Biochemist: The target is a glucan synthesis protein from Streptomyces: MDEVQLGALGRGERVESWLGEAPAREEALVASEERLGAWFPPGLRGLFLASDGWTHLDDCVEDVHPCGRVVWMRDSDVGTRVIETYDSIPGNEDDVQLFRRPIEIARGEDFRLLDPTGVGPDGEWAAYEFAPKYGDTTKYPSFSALFHSAYADMEEDQDEEGMD

The starting minibinder is: MKAKEFLEELEKEDKKDISKRLKKAGIIMDIMDAYQEIVEKGEEDLDKIRDKAMEYLRKNRPDVPEEELKLGVGLILMLAVERQERERRERQ

Structural biologist: Every structure and binding effect here is computed, not measured.

Biochemist: What do S19→A in binder helix 2 and M32→Y in helix 3 do?

Structural biologist: Predicted binding is about unchanged, so the start remains the running best. Alanine gives up serine's hydrogen bond to target N92 and rests against G91. Methionine touches target T85, while the larger tyrosine also reaches E84 and S88. The effects may cancel.

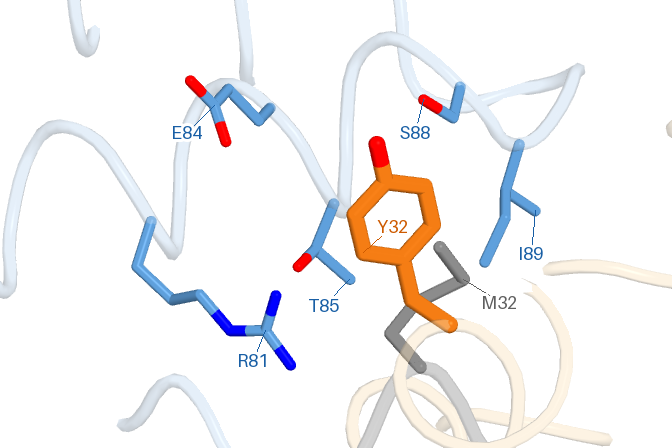
M32→Y near target E84, T85 and S88, with the old side chain gray, the new orange and target residues blue. Throughout, dashed lines are the polar contacts of just the one model drawn; the text counts only contacts that most of the models share.

Biochemist: And M32→Y with K23→Q in helix 2?

Structural biologist: That variant is predicted to bind worse, and has no reliable pose. Binder K23 lies against target Y86 and Y134, hydrogen-bonds to N92 and forms a salt bridge with D95. Neutral glutamine cannot supply that charge pairing, a plausible cause.

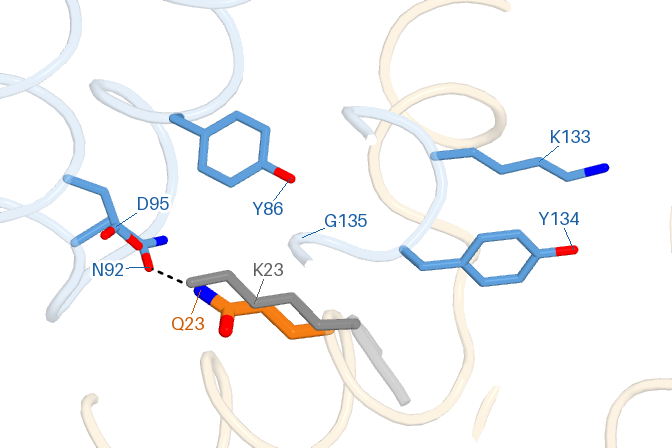
K23→Q among target Y86, N92, D95 and Y134.

Biochemist: What about K24→L in helix 2 with M32→F?

Structural biologist: A large predicted loss. Originally, binder K24 only grazes target Y134 and binder M32 meets target T85. The variant cannot be placed confidently, and those modest contacts don't explain the drop.

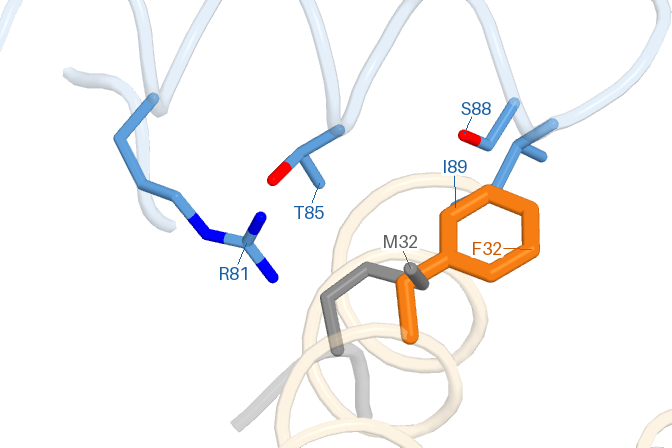
M32→F near target T85 and S88, with the variant laid onto the earlier pose.

Biochemist: Suppose M32→Y comes with E13→Y, in a binder loop?

Structural biologist: This is predicted to bind better and becomes the running best. Binder Y32 extends beyond target T85 to E84 and S88, hydrogen-bonding to S88, while binder S19 gains a hydrogen bond to the backbone of target P90. Position 13 makes no lasting contact either way. A ring with a hydroxyl seems suited to this polar patch, but M32→Y brings no predicted gain in its earlier pairings, so the credit stays with the pair.

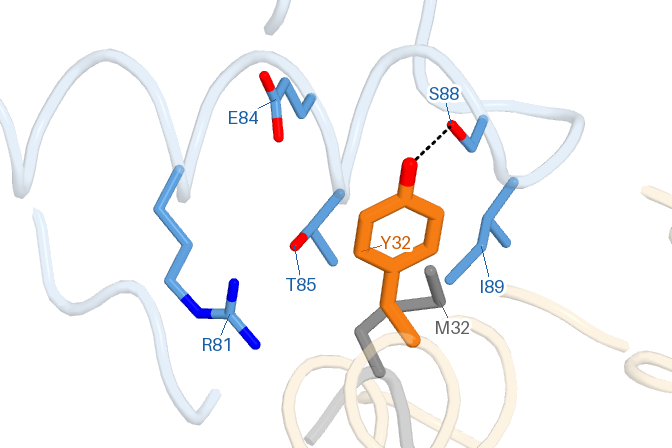
M32→Y beside target E84, T85 and S88.

Biochemist: From there, how do I28→L and D33→N in helix 3 fare?

Structural biologist: They are predicted to impair binding greatly. Leucine keeps isoleucine's contacts with target Y86 and I89, but asparagine turns a salt bridge with target R81 into a hydrogen bond, and binder K23 loses touch with target Y134. Lost charge, altered branching or both could be responsible.

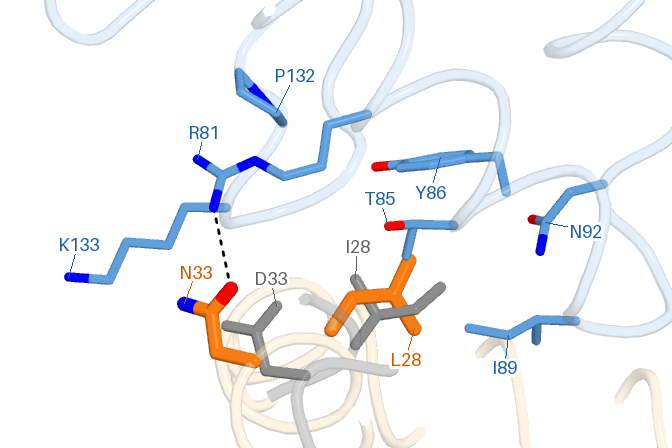
I28→L and D33→N near target R81, Y86 and I89.

Biochemist: What happens with K23→F plus L75→H in helix 5?

Structural biologist: The variant is far inferior by the score, and sits differently. Phenylalanine meets target W54, F147, H148 and Y151 instead of lysine's partners, while binder position 75 leaves target I89 for W18 and L19. The original site may no longer hold the binder.

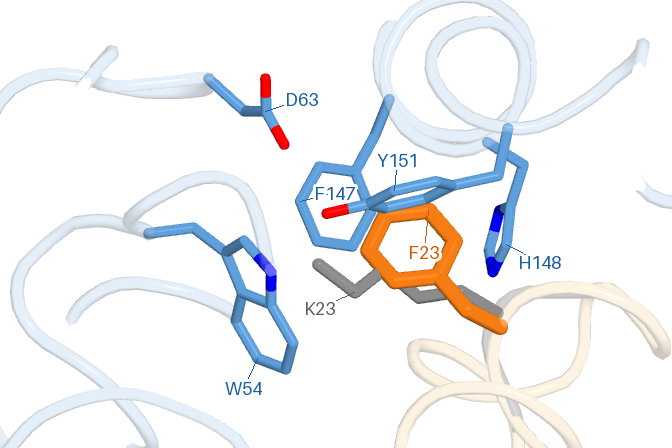
K23→F near target W54, F147, H148 and Y151, with the old binder laid onto the new pose.

Biochemist: And Y32→E with D33→L?

Structural biologist: Predicted binding is much worse, with no dependable pose. The mutations remove both the ring covering target E84, T85 and S88 and the charge paired with target R81. The new glutamate might also repel target E84.

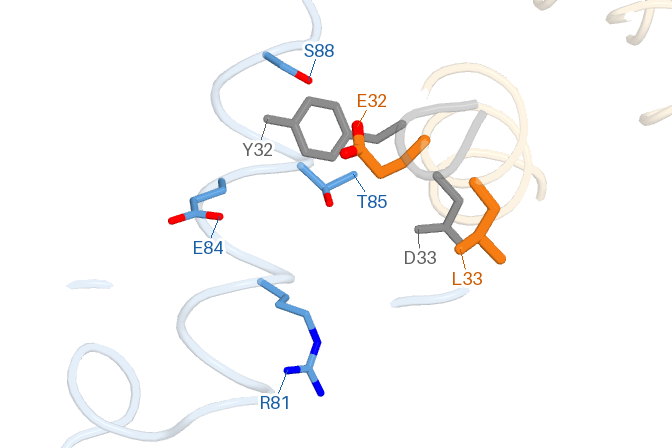
Y32→E and D33→L beside target R81, E84, T85 and S88.

Biochemist: How about I31→Y in helix 3 and R61→Y in a loop?

Structural biologist: A predicted loss. Unlike isoleucine, binder Y31 engages the target, hydrogen-bonding to S88 and touching I89. Replacing binder R61 removes a like charge near target K133, and packing grows elsewhere. However, binder S19 loses its backbone bond to target P90. These mostly favorable-looking changes don't account for the result.

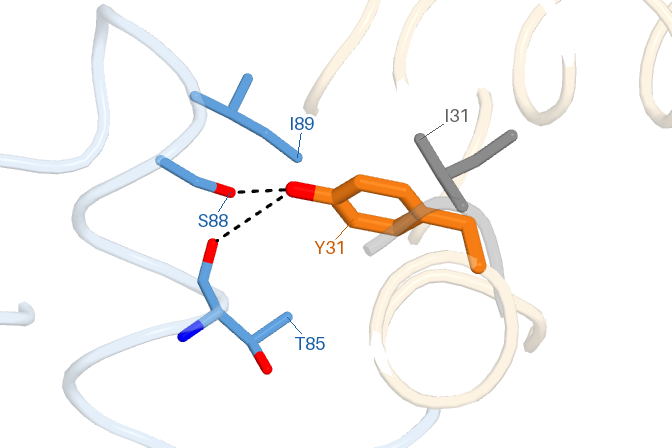
I31→Y near target T85, S88 and I89.

Biochemist: What of I28→V with L79→K in helix 5?

Structural biologist: It is predicted to bind far worse, and its placement is uncertain. Valine may be too short to fill isoleucine's place against target Y86 and I89, while lysine adds charge where leucine just brushes target S88. Neither effect is isolated.

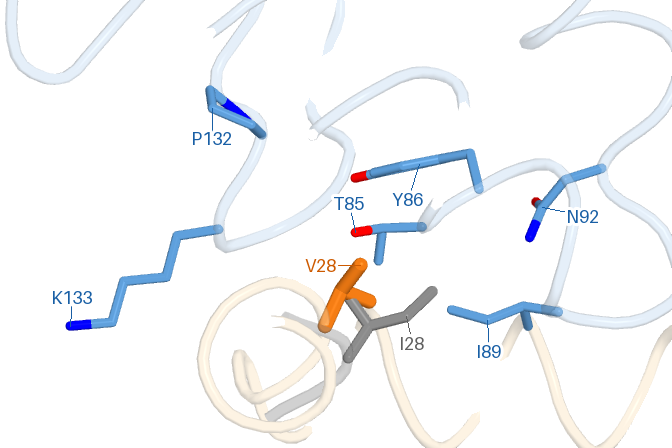
I28→V beside target Y86 and I89.

Biochemist: And K23→L with L75→I?

Structural biologist: A large predicted loss, without a trustworthy pose. Leucine is hydrophobic like lysine's stem, but cannot bond to target N92 or D95, which probably matters. Isoleucine might also fit differently where binder L75 meets target I89.

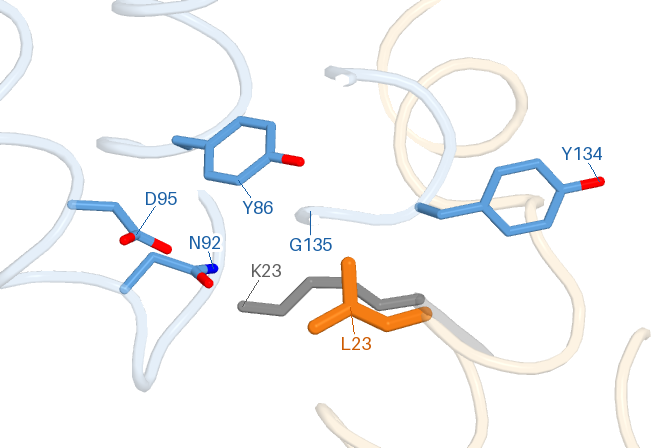
K23→L near target Y86, N92 and D95, with the variant laid onto the earlier pose.

Biochemist: What do K15→D in helix 2 and I31→V give?

Structural biologist: They are predicted to improve binding, and both join the running best. Aspartate touches target P90 as lysine does, and neither residue at binder position 31 makes steady contact. Elsewhere, binder K23 picks up target G135 and binder M78 picks up target P90. Subtle resettling is possible, but the mutated residues' own contacts offer no explanation.

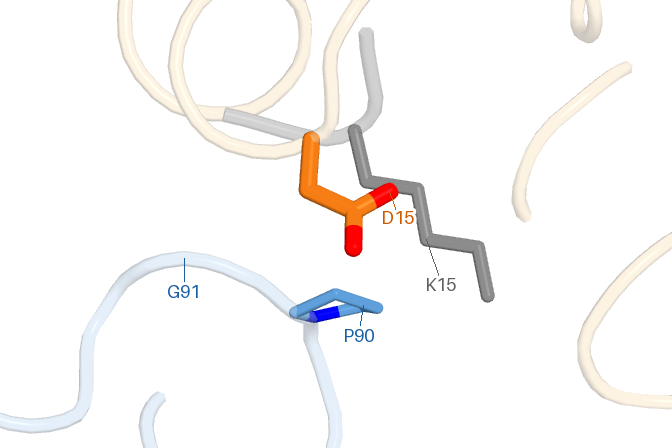
K15→D beside target P90 and G91.

Biochemist: How does S19→A do alongside L75→S?

Structural biologist: The variant is superior by the score and becomes the running best. Alanine trades hydrogen bonds to target N92 and the P90 backbone for packing against G91. Binder position 75 lets go of target I89, which binder V31 now touches. Smaller side chains may let this target loop nestle closer, though neither mutation is tested alone.

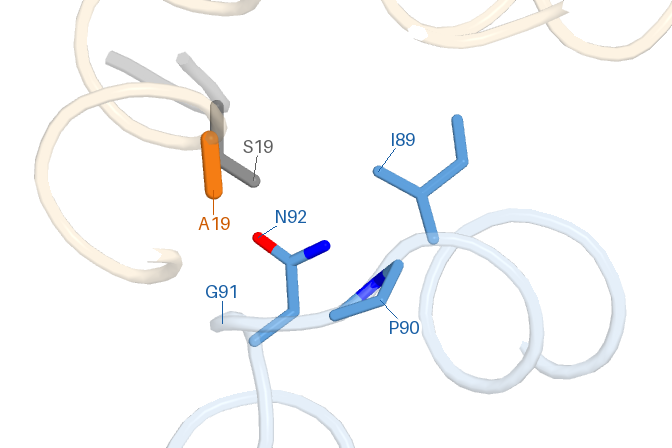
S19→A near target P90, G91 and N92.

Biochemist: And D15→T with A19→M?

Structural biologist: Those are predicted to impair binding severely. Threonine retains the contact with target P90, but methionine meets target I89 and N92 instead of G91. Binder K16 also loses target G91, and binder V31 loses target I89. The longer side chain may be pushing the loop away.

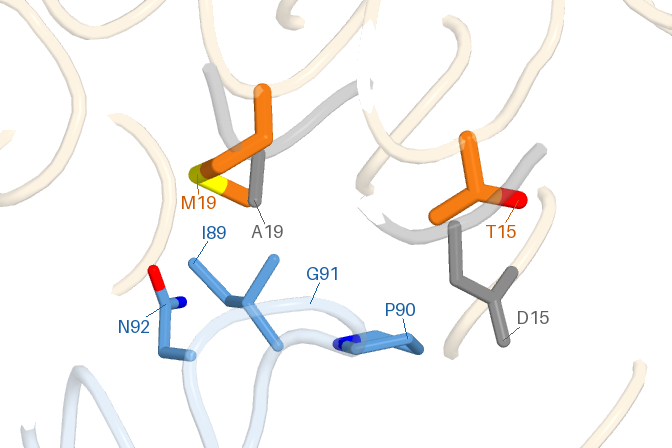
A19→M and D15→T along target I89, P90, G91 and N92.

Biochemist: What about K23→N with D33→N?

Structural biologist: Far inferior by the score. Binder N23 hydrogen-bonds to target Y86 and D95, but the salt bridges to target D95 and R81 are gone, and binder N33 has no stable partner. The pose shifts, separating binder K16 from target G91 and binder Y32 from target E84. Neutral amides seem poor substitutes for these charges.

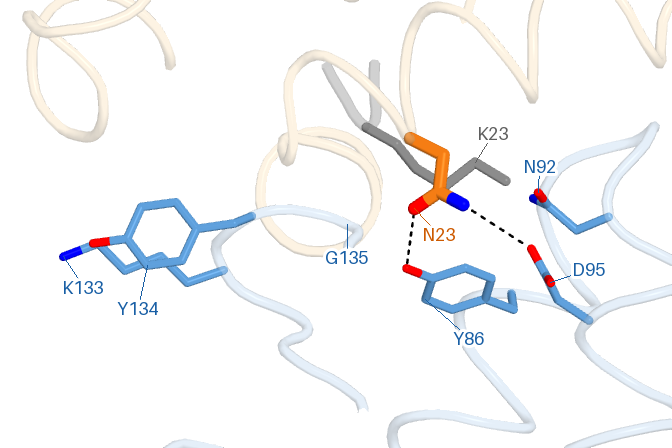
K23→N among target Y86, N92, D95 and Y134.

Biochemist: And K23→Q with G26→K, in a binder loop?

Structural biologist: That is predicted to bind much worse, and no clear pose emerges. Glutamine lacks the charge that pairs with target D95. Binder G26 skims target K133 and Y134, so lysine there could add crowding or repulsion.

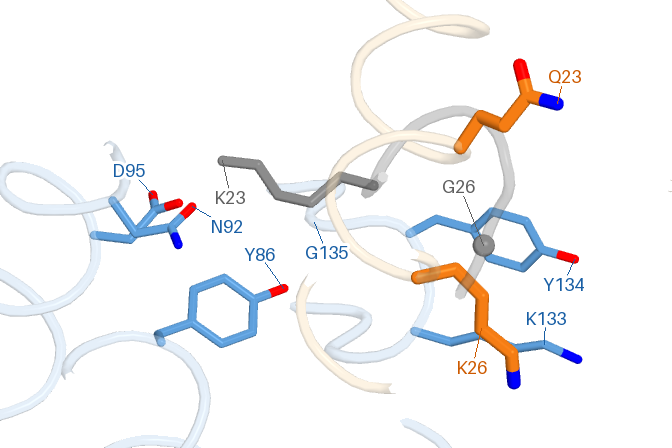
K23→Q and G26→K near target D95, K133 and Y134, with the variant laid onto the earlier pose.

Biochemist: Which design is best overall?

Structural biologist: The one carrying E13→Y, K15→D, S19→A, I31→V, M32→Y and L75→S. It is predicted to bind far better than the start, with a confidently modelled interface: MKAKEFLEELEKYDDKDIAKRLKKAGIIMDVYDAYQEIVEKGEEDLDKIRDKAMEYLRKNRPDVPEEELKLGVGSILMLAVERQERERRERQ

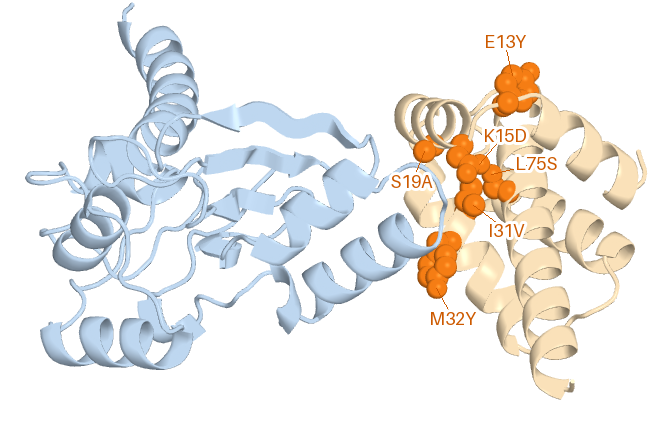
The final complex, with the target pale blue, the binder pale orange and side chains that differ from the start as orange spheres.

Biochemist: So what does this target want from a binder?

Structural biologist: The predictions favor an interface carried mainly by binder helices 2 and 3, although paired mutations leave each position's role an inference. At position 23 they favor lysine, whose long chain lies against target Y86, Y134 and G135 while its charged tip reaches N92 and D95. At 33 they favor aspartate, opposite target R81. Every variant replacing either is predicted to bind worse.

Hydrophobic packing comes from binder I28 and V31 around target I89, binder M29 on target V82, T85 and P132, and binder M78 on target P90. Tyrosine at binder 32 combines packing with hydrogen bonds to target E84 and S88, and a small residue at binder 19 appears to suit the loop around target G91.

The predictions argue against neutralizing the salt bridges, reshaping binder I28, putting bulk at 19 or placing an acid at 32. Extra contacts alone do not guarantee a predicted gain.